The target is a bacterial protein containing a HicB-like antitoxin domain, of the kind found in toxin-antitoxin systems. The site considered here combined a helical surface, carrying both hydrophobic and acidic side chains, with neighboring strands and loops.

Target sequence: MHNEFTAIVERDGKWFIAHCPEVPGANGQGKTKAECLKSLGAAIQLILDDRRDDALRGLPAGAKRELVAIG

The starting binder was a nanobody (VHH): QVQLVESGGGLVQAGGSLRLSCAASGRTFSDYAMAWFRRAPGKEREFVAAINRSGRSTYYTDSVKGRFTISRDHAKNTVSLQMNSLRPEDTAVYYCAADGLRGLGERFVDSWGQGTRVTVSA

All structures were modeled, and every effect on binding should be read as a prediction rather than a measurement. Residues are numbered sequentially along each chain, without an antibody numbering scheme.

At the outset, the binder's CDR2 loop faced target D49, D50, D53 and D54, while CDR3 reached from the helical surface to the strand containing target N27. Each variant made one replacement in the template, meaning the best design so far.

## Variant 1: R53Y

The CDR2 replacement R53Y was predicted to be deleterious. Arginine had formed salt bridges with target D50 and D54, and had also met D50 through packing and a backbone hydrogen bond. With tyrosine, the binder could not be placed reliably. Losing a positive charge beside these aspartates was a plausible cause.

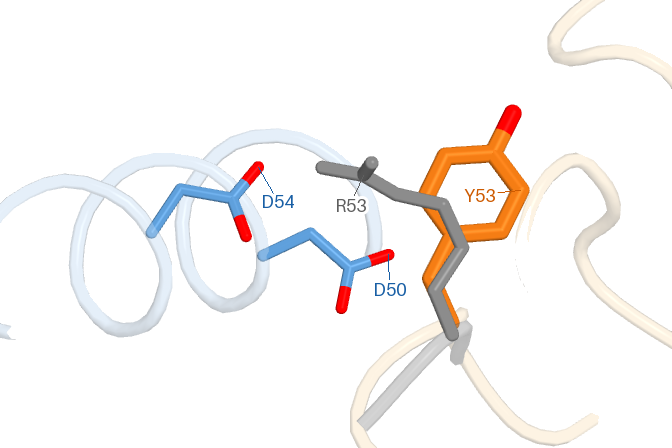
R53Y beside target D50 and D54, with the old side chain in gray, the new one in orange and target residues in blue. Each close-up shows one of several predicted models, with close polar atoms joined by dashes; the text follows the consensus of the predictions, so the two can differ.

## Variant 2: L104S

L104S, in CDR3, scored below the template. Leucine had rested against target S39 and A42, and the serine variant yielded no dependable model of the complex. A small polar side chain was probably a poor substitute for hydrophobic bulk over these small helical residues.

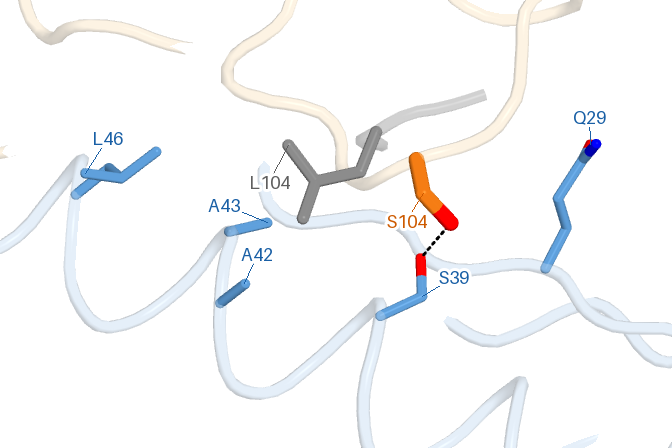
L104S with target Q29, S39, A42, A43 and L46.

## Variant 3: S57T

S57T, in CDR2, was predicted to be neutral and was not kept. Serine had touched target D49 and hydrogen-bonded to it. Threonine, which also carries a hydroxyl, preserved these interactions and added packing against target Q45 and L46, with no evident benefit.

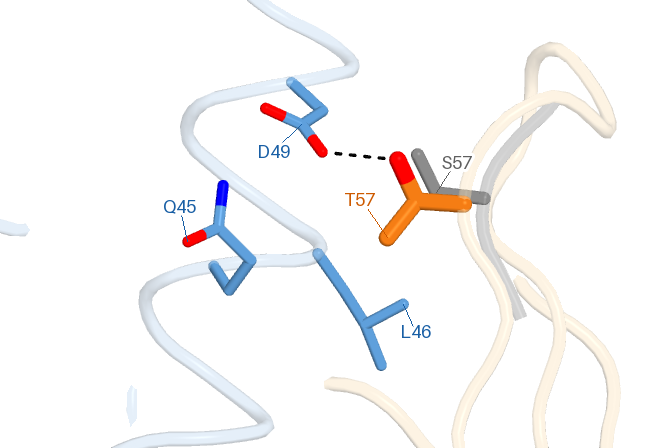
S57T with target Q45, L46 and D49.

## Variant 4: S54R

With S54R in CDR2, the nanobody was expected to be a stronger binder, and this variant became the template. Serine had contacted and hydrogen-bonded to target D53. Arginine instead formed a salt bridge with target D54 and a backbone hydrogen bond to D50, while lying against the like-charged target R57.

Elsewhere, binder N52 gained a hydrogen bond to the backbone of target L46, and CDR3 lost some contacts with target N27, G28 and Q29. The new interactions along the helix apparently outweighed those losses and any repulsion.

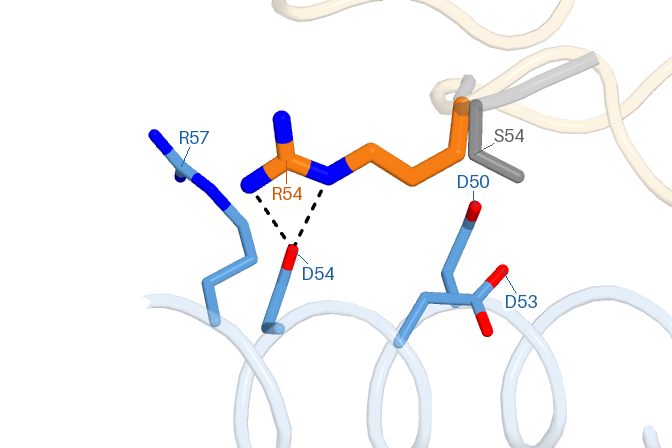
S54R with target D50, D53, D54 and R57.

## Variant 5: L101F

The CDR3 replacement L101F scored about level with the template, which was retained. Leucine had by now settled against target I47, whereas phenylalanine found no consistent partner. Binder F108 regained contact with target G28, and binder K65 approached the like-charged target K38. The leucine's packing therefore seemed dispensable.

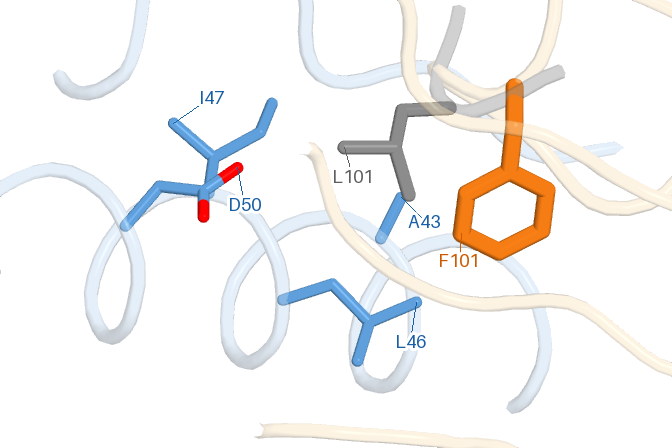
L101F with target A43, L46, I47 and D50.

## Variant 6: N52G

N52G, in CDR2, was strongly disfavored by the calculation. Asparagine had packed against target L46 and D50, hydrogen-bonding to the L46 backbone and to D50. Without it, no credible binding arrangement emerged. Glycine has no side chain to make such contacts and may also have loosened the loop.

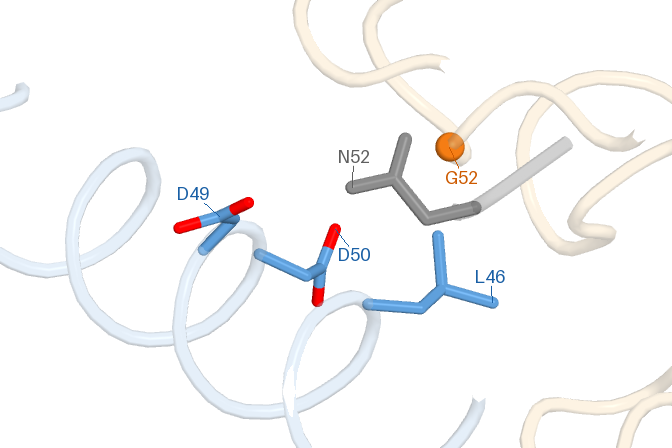
N52G with target L46, D49 and D50.

## Variant 7: S57Y

S57Y was expected to give a weaker binder. Tyrosine lay against target D49 and D53 but lacked serine's hydrogen bond to D49. Although binder A33, N52 and Y59 gained other contacts, N52 lost its hold on target L46, and binder R54 lost its backbone hydrogen bond to target D50. Since threonine had been tolerated, the position appeared to suit a hydroxyl on a short side chain.

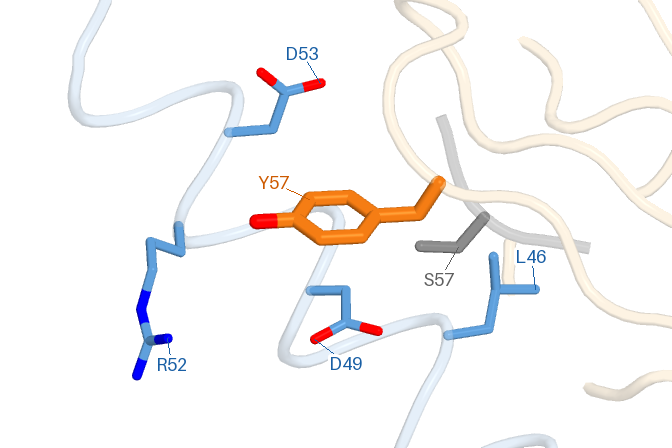
S57Y with target L46, D49, R52 and D53.

## Variant 8: R102G

The calculation favored R102G, in CDR3, and it joined S54R in the template. Arginine had made a backbone hydrogen bond to target N27, while glycine only grazed target G25, A43 and I47. The gains lay elsewhere: binder framework residue E44 packed against and hydrogen-bonded to target W15, and binder L101 met target G25. Removing a long side chain, or freeing the backbone, may have let the binder seat itself better.

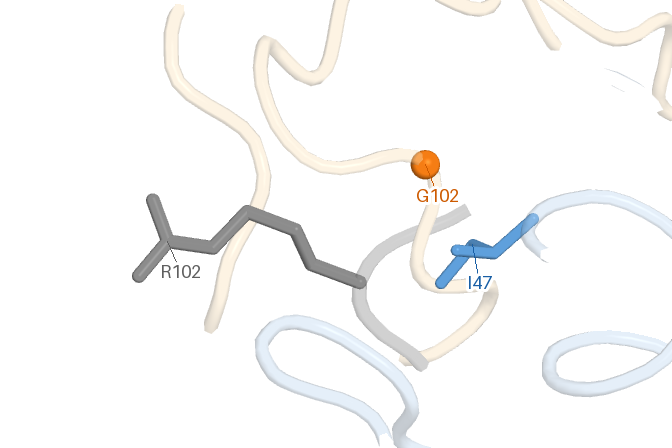
R102G near target I47, with the old binder superimposed on the new pose.

## Variant 9: N52G

Repeated in the updated template, N52G scored far below it. Asparagine had still been packing and hydrogen-bonding at target L46 and D50, and its removal again left the binder's placement uncertain. The change in CDR3 had evidently not relieved the dependence on this CDR2 residue.

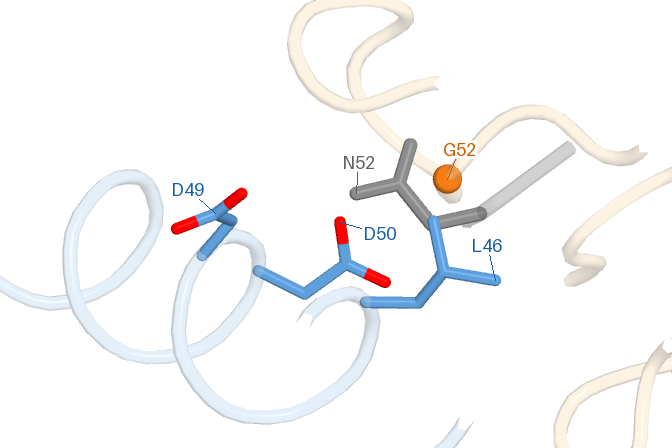
N52G in the R102G background, with target L46, D49 and D50.

## Variant 10: R54S

R54S, which restored the original serine, was predicted to be deleterious. Serine kept the backbone hydrogen bond to target D50 and added hydrogen bonds to D50 and D53, but gave up the salt bridge to target D54 and the packing against target R57. Together with variant 4, this suggested that a long, positive side chain suited the acidic patch better than a short, neutral one.

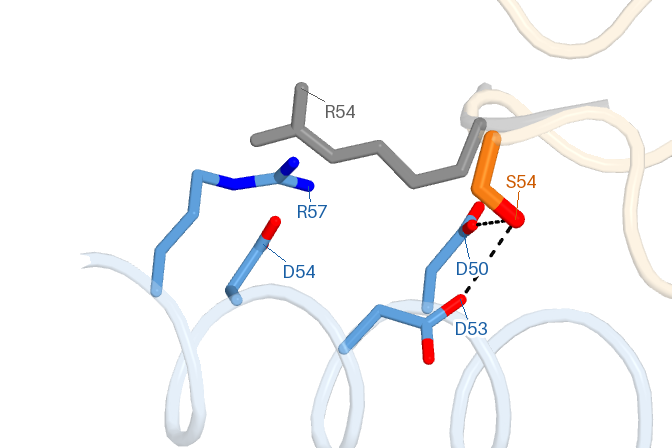
R54S with target D50, D53, D54 and R57.

## Variant 11: D99K

The charge reversal D99K, in CDR3, was disfavored by the calculation. Aspartate had only brushed target N27, and lysine made no lasting contact, so direct interactions did not explain the result. The effect may have been indirect: binder E44 lost its contacts with target W15, and binder L104 lost its backbone pairing with target N27, although binder R107 and F108 gained packing along the same strand.

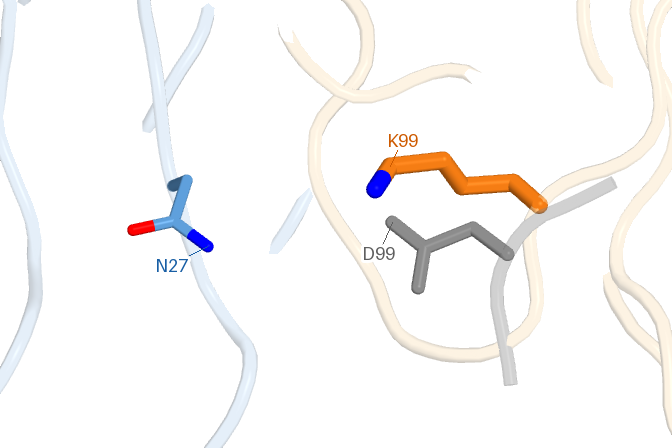
D99K with target N27.

## Variant 12: G105A

G105A, in CDR3, scored above the template and was carried forward with S54R and R102G. Alanine retained glycine's backbone hydrogen bond to target N27 and added packing against target N27, G28 and Q29. Its methyl group probably filled a small space over the strand, and may also have steadied the loop.

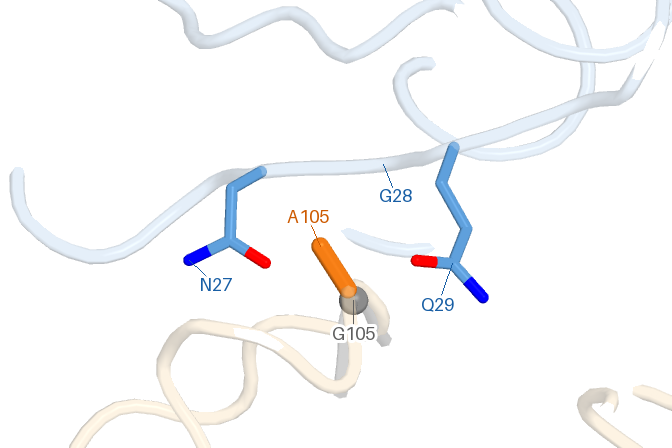
G105A with target N27, G28 and Q29.

## Variant 13: E106A

The neighboring replacement E106A was predicted to be neutral, and glutamate stayed. Both residues made a backbone hydrogen bond to target Q29. Such a bond can survive a change of side chain, which likely explained the tolerance.

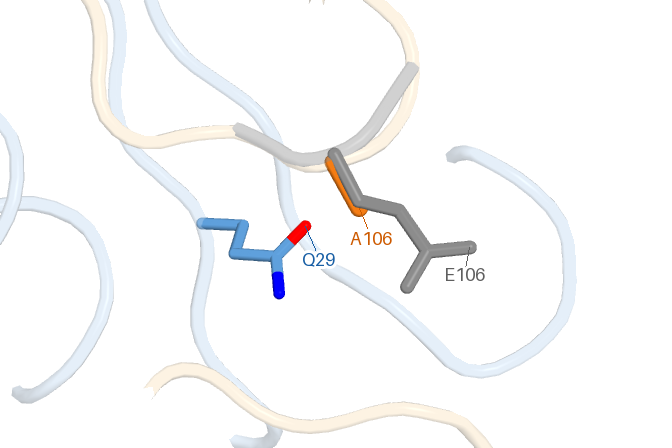
E106A with target Q29.

## Variant 14: N52D

The N52D variant was expected to be a much weaker binder. Aspartate still touched target D50, but lost asparagine's hydrogen bonds and its packing against target L46, and placed a negative charge near target D50 and D53. Binder R53 and R54 lost their backbone hydrogen bonds to target D50, and R53 its salt bridge to target D54. Because aspartate and asparagine are similar in shape, repulsion and the missing amide donor were the likely causes.

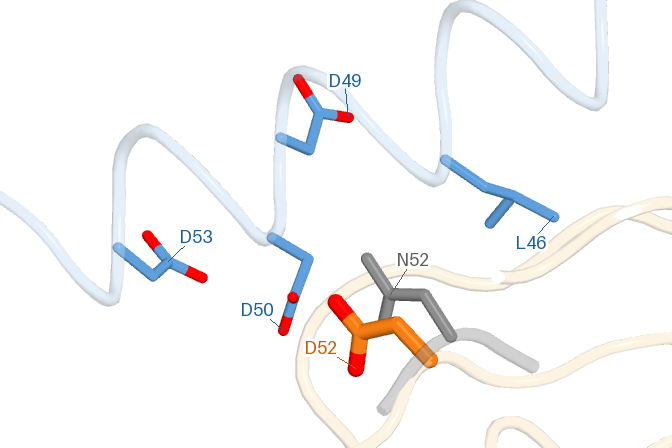
N52D with target L46, D49, D50 and D53.

## Variant 15: L101G

The calculation neither favored nor disfavored L101G, leaving the template unchanged. Leucine had rested on target G25, and glycine made only marginal contact with target P24, G25 and I47. With phenylalanine also tolerated earlier, side-chain size seemed to matter little here.

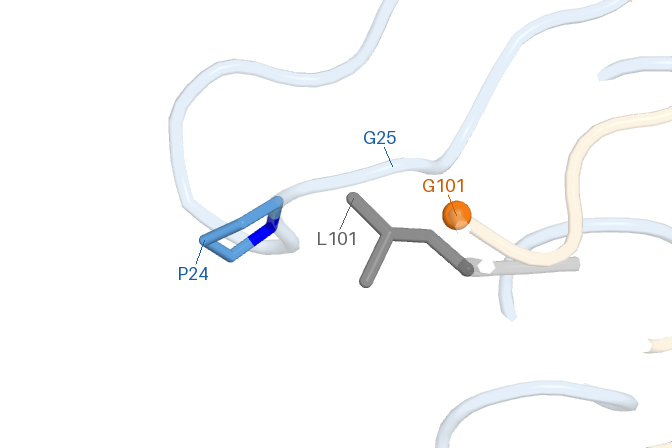
L101G with target P24 and G25.

## Variant 16: N52R

N52R was predicted to be strongly deleterious. Asparagine's close fit against target L46 and D50 gave way to a complex that could not be modeled with confidence. Positive charge was thus not enough, even beside aspartates. Taken with glycine and aspartate, the result pointed to a need for a compact, neutral side chain able to donate hydrogen bonds.

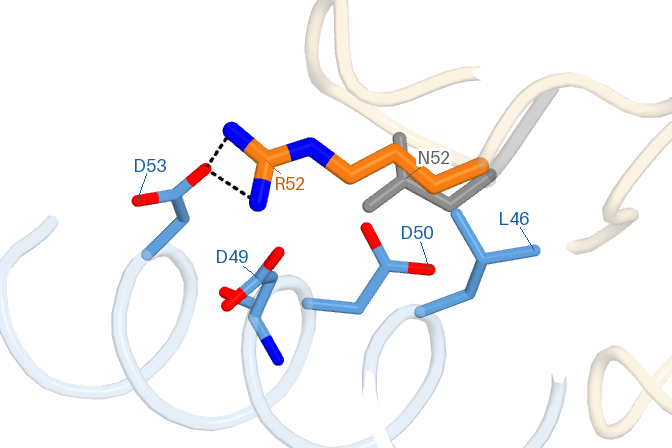
N52R with target L46, D49, D50 and D53.

## Variant 17: S57Y

Tried again in the current template, S57Y scored below it. Tyrosine packed against target Q45, L46 and D49, while binder N52 gained a hydrogen bond to target D49 and binder R54 a salt bridge to target D53. Serine's own hydrogen bond to D49 was lost in both tyrosine variants but kept by threonine, making that loss, or the ring's bulk, a reasonable explanation.

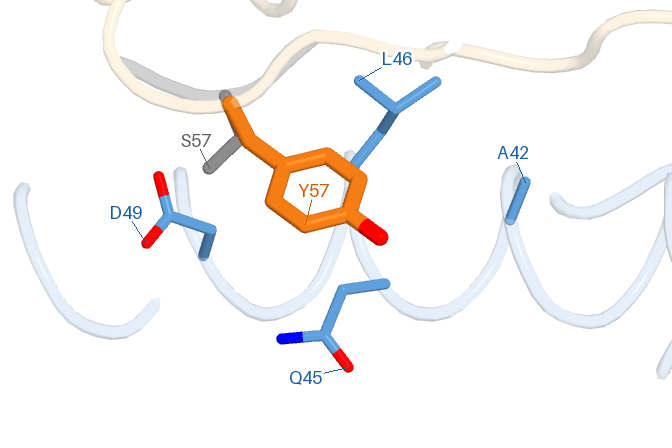
S57Y with target A42, Q45, L46 and D49.

## What the predictions favored

The best design combined S54R, R102G and G105A, and was expected to be a much stronger binder than the starting nanobody.

Its sequence was: QVQLVESGGGLVQAGGSLRLSCAASGRTFSDYAMAWFRRAPGKEREFVAAINRRGRSTYYTDSVKGRFTISRDHAKNTVSLQMNSLRPEDTAVYYCAADGLGGLAERFVDSWGQGTRVTVSA

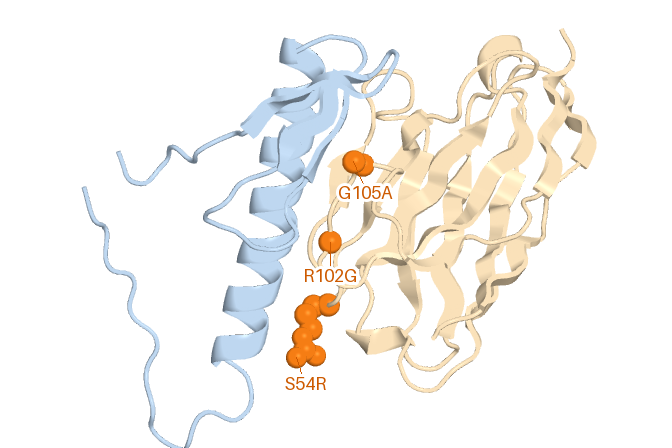
The whole final complex, with the target in pale blue, the binder in pale orange and the side chains that differ from the start as orange spheres.

In this confidently modeled interface, CDR2 engaged the target's acidic helix. The predictions favored asparagine at binder position 52, against target L46 and D50; arginines at 53 and 54, reaching target D54; and a small hydroxyl side chain at 57, bonded to target D49.

In CDR3, they favored glycine at 102, hydrophobic leucine at 104 over target A42 and A43, and alanine at 105 against the strand, with backbone hydrogen bonds to target G25, N27 and Q29. Binder positions 101 and 106 tolerated the replacements tried. Binder E44, R56, D62 and R107 formed salt bridges with target K14, D53, K38 and D12, respectively, but were never varied.

Above all, the predictions argued against replacing binder N52. They also disfavored tyrosine at 53 or 57, serine at 54 or 104, and lysine at 99.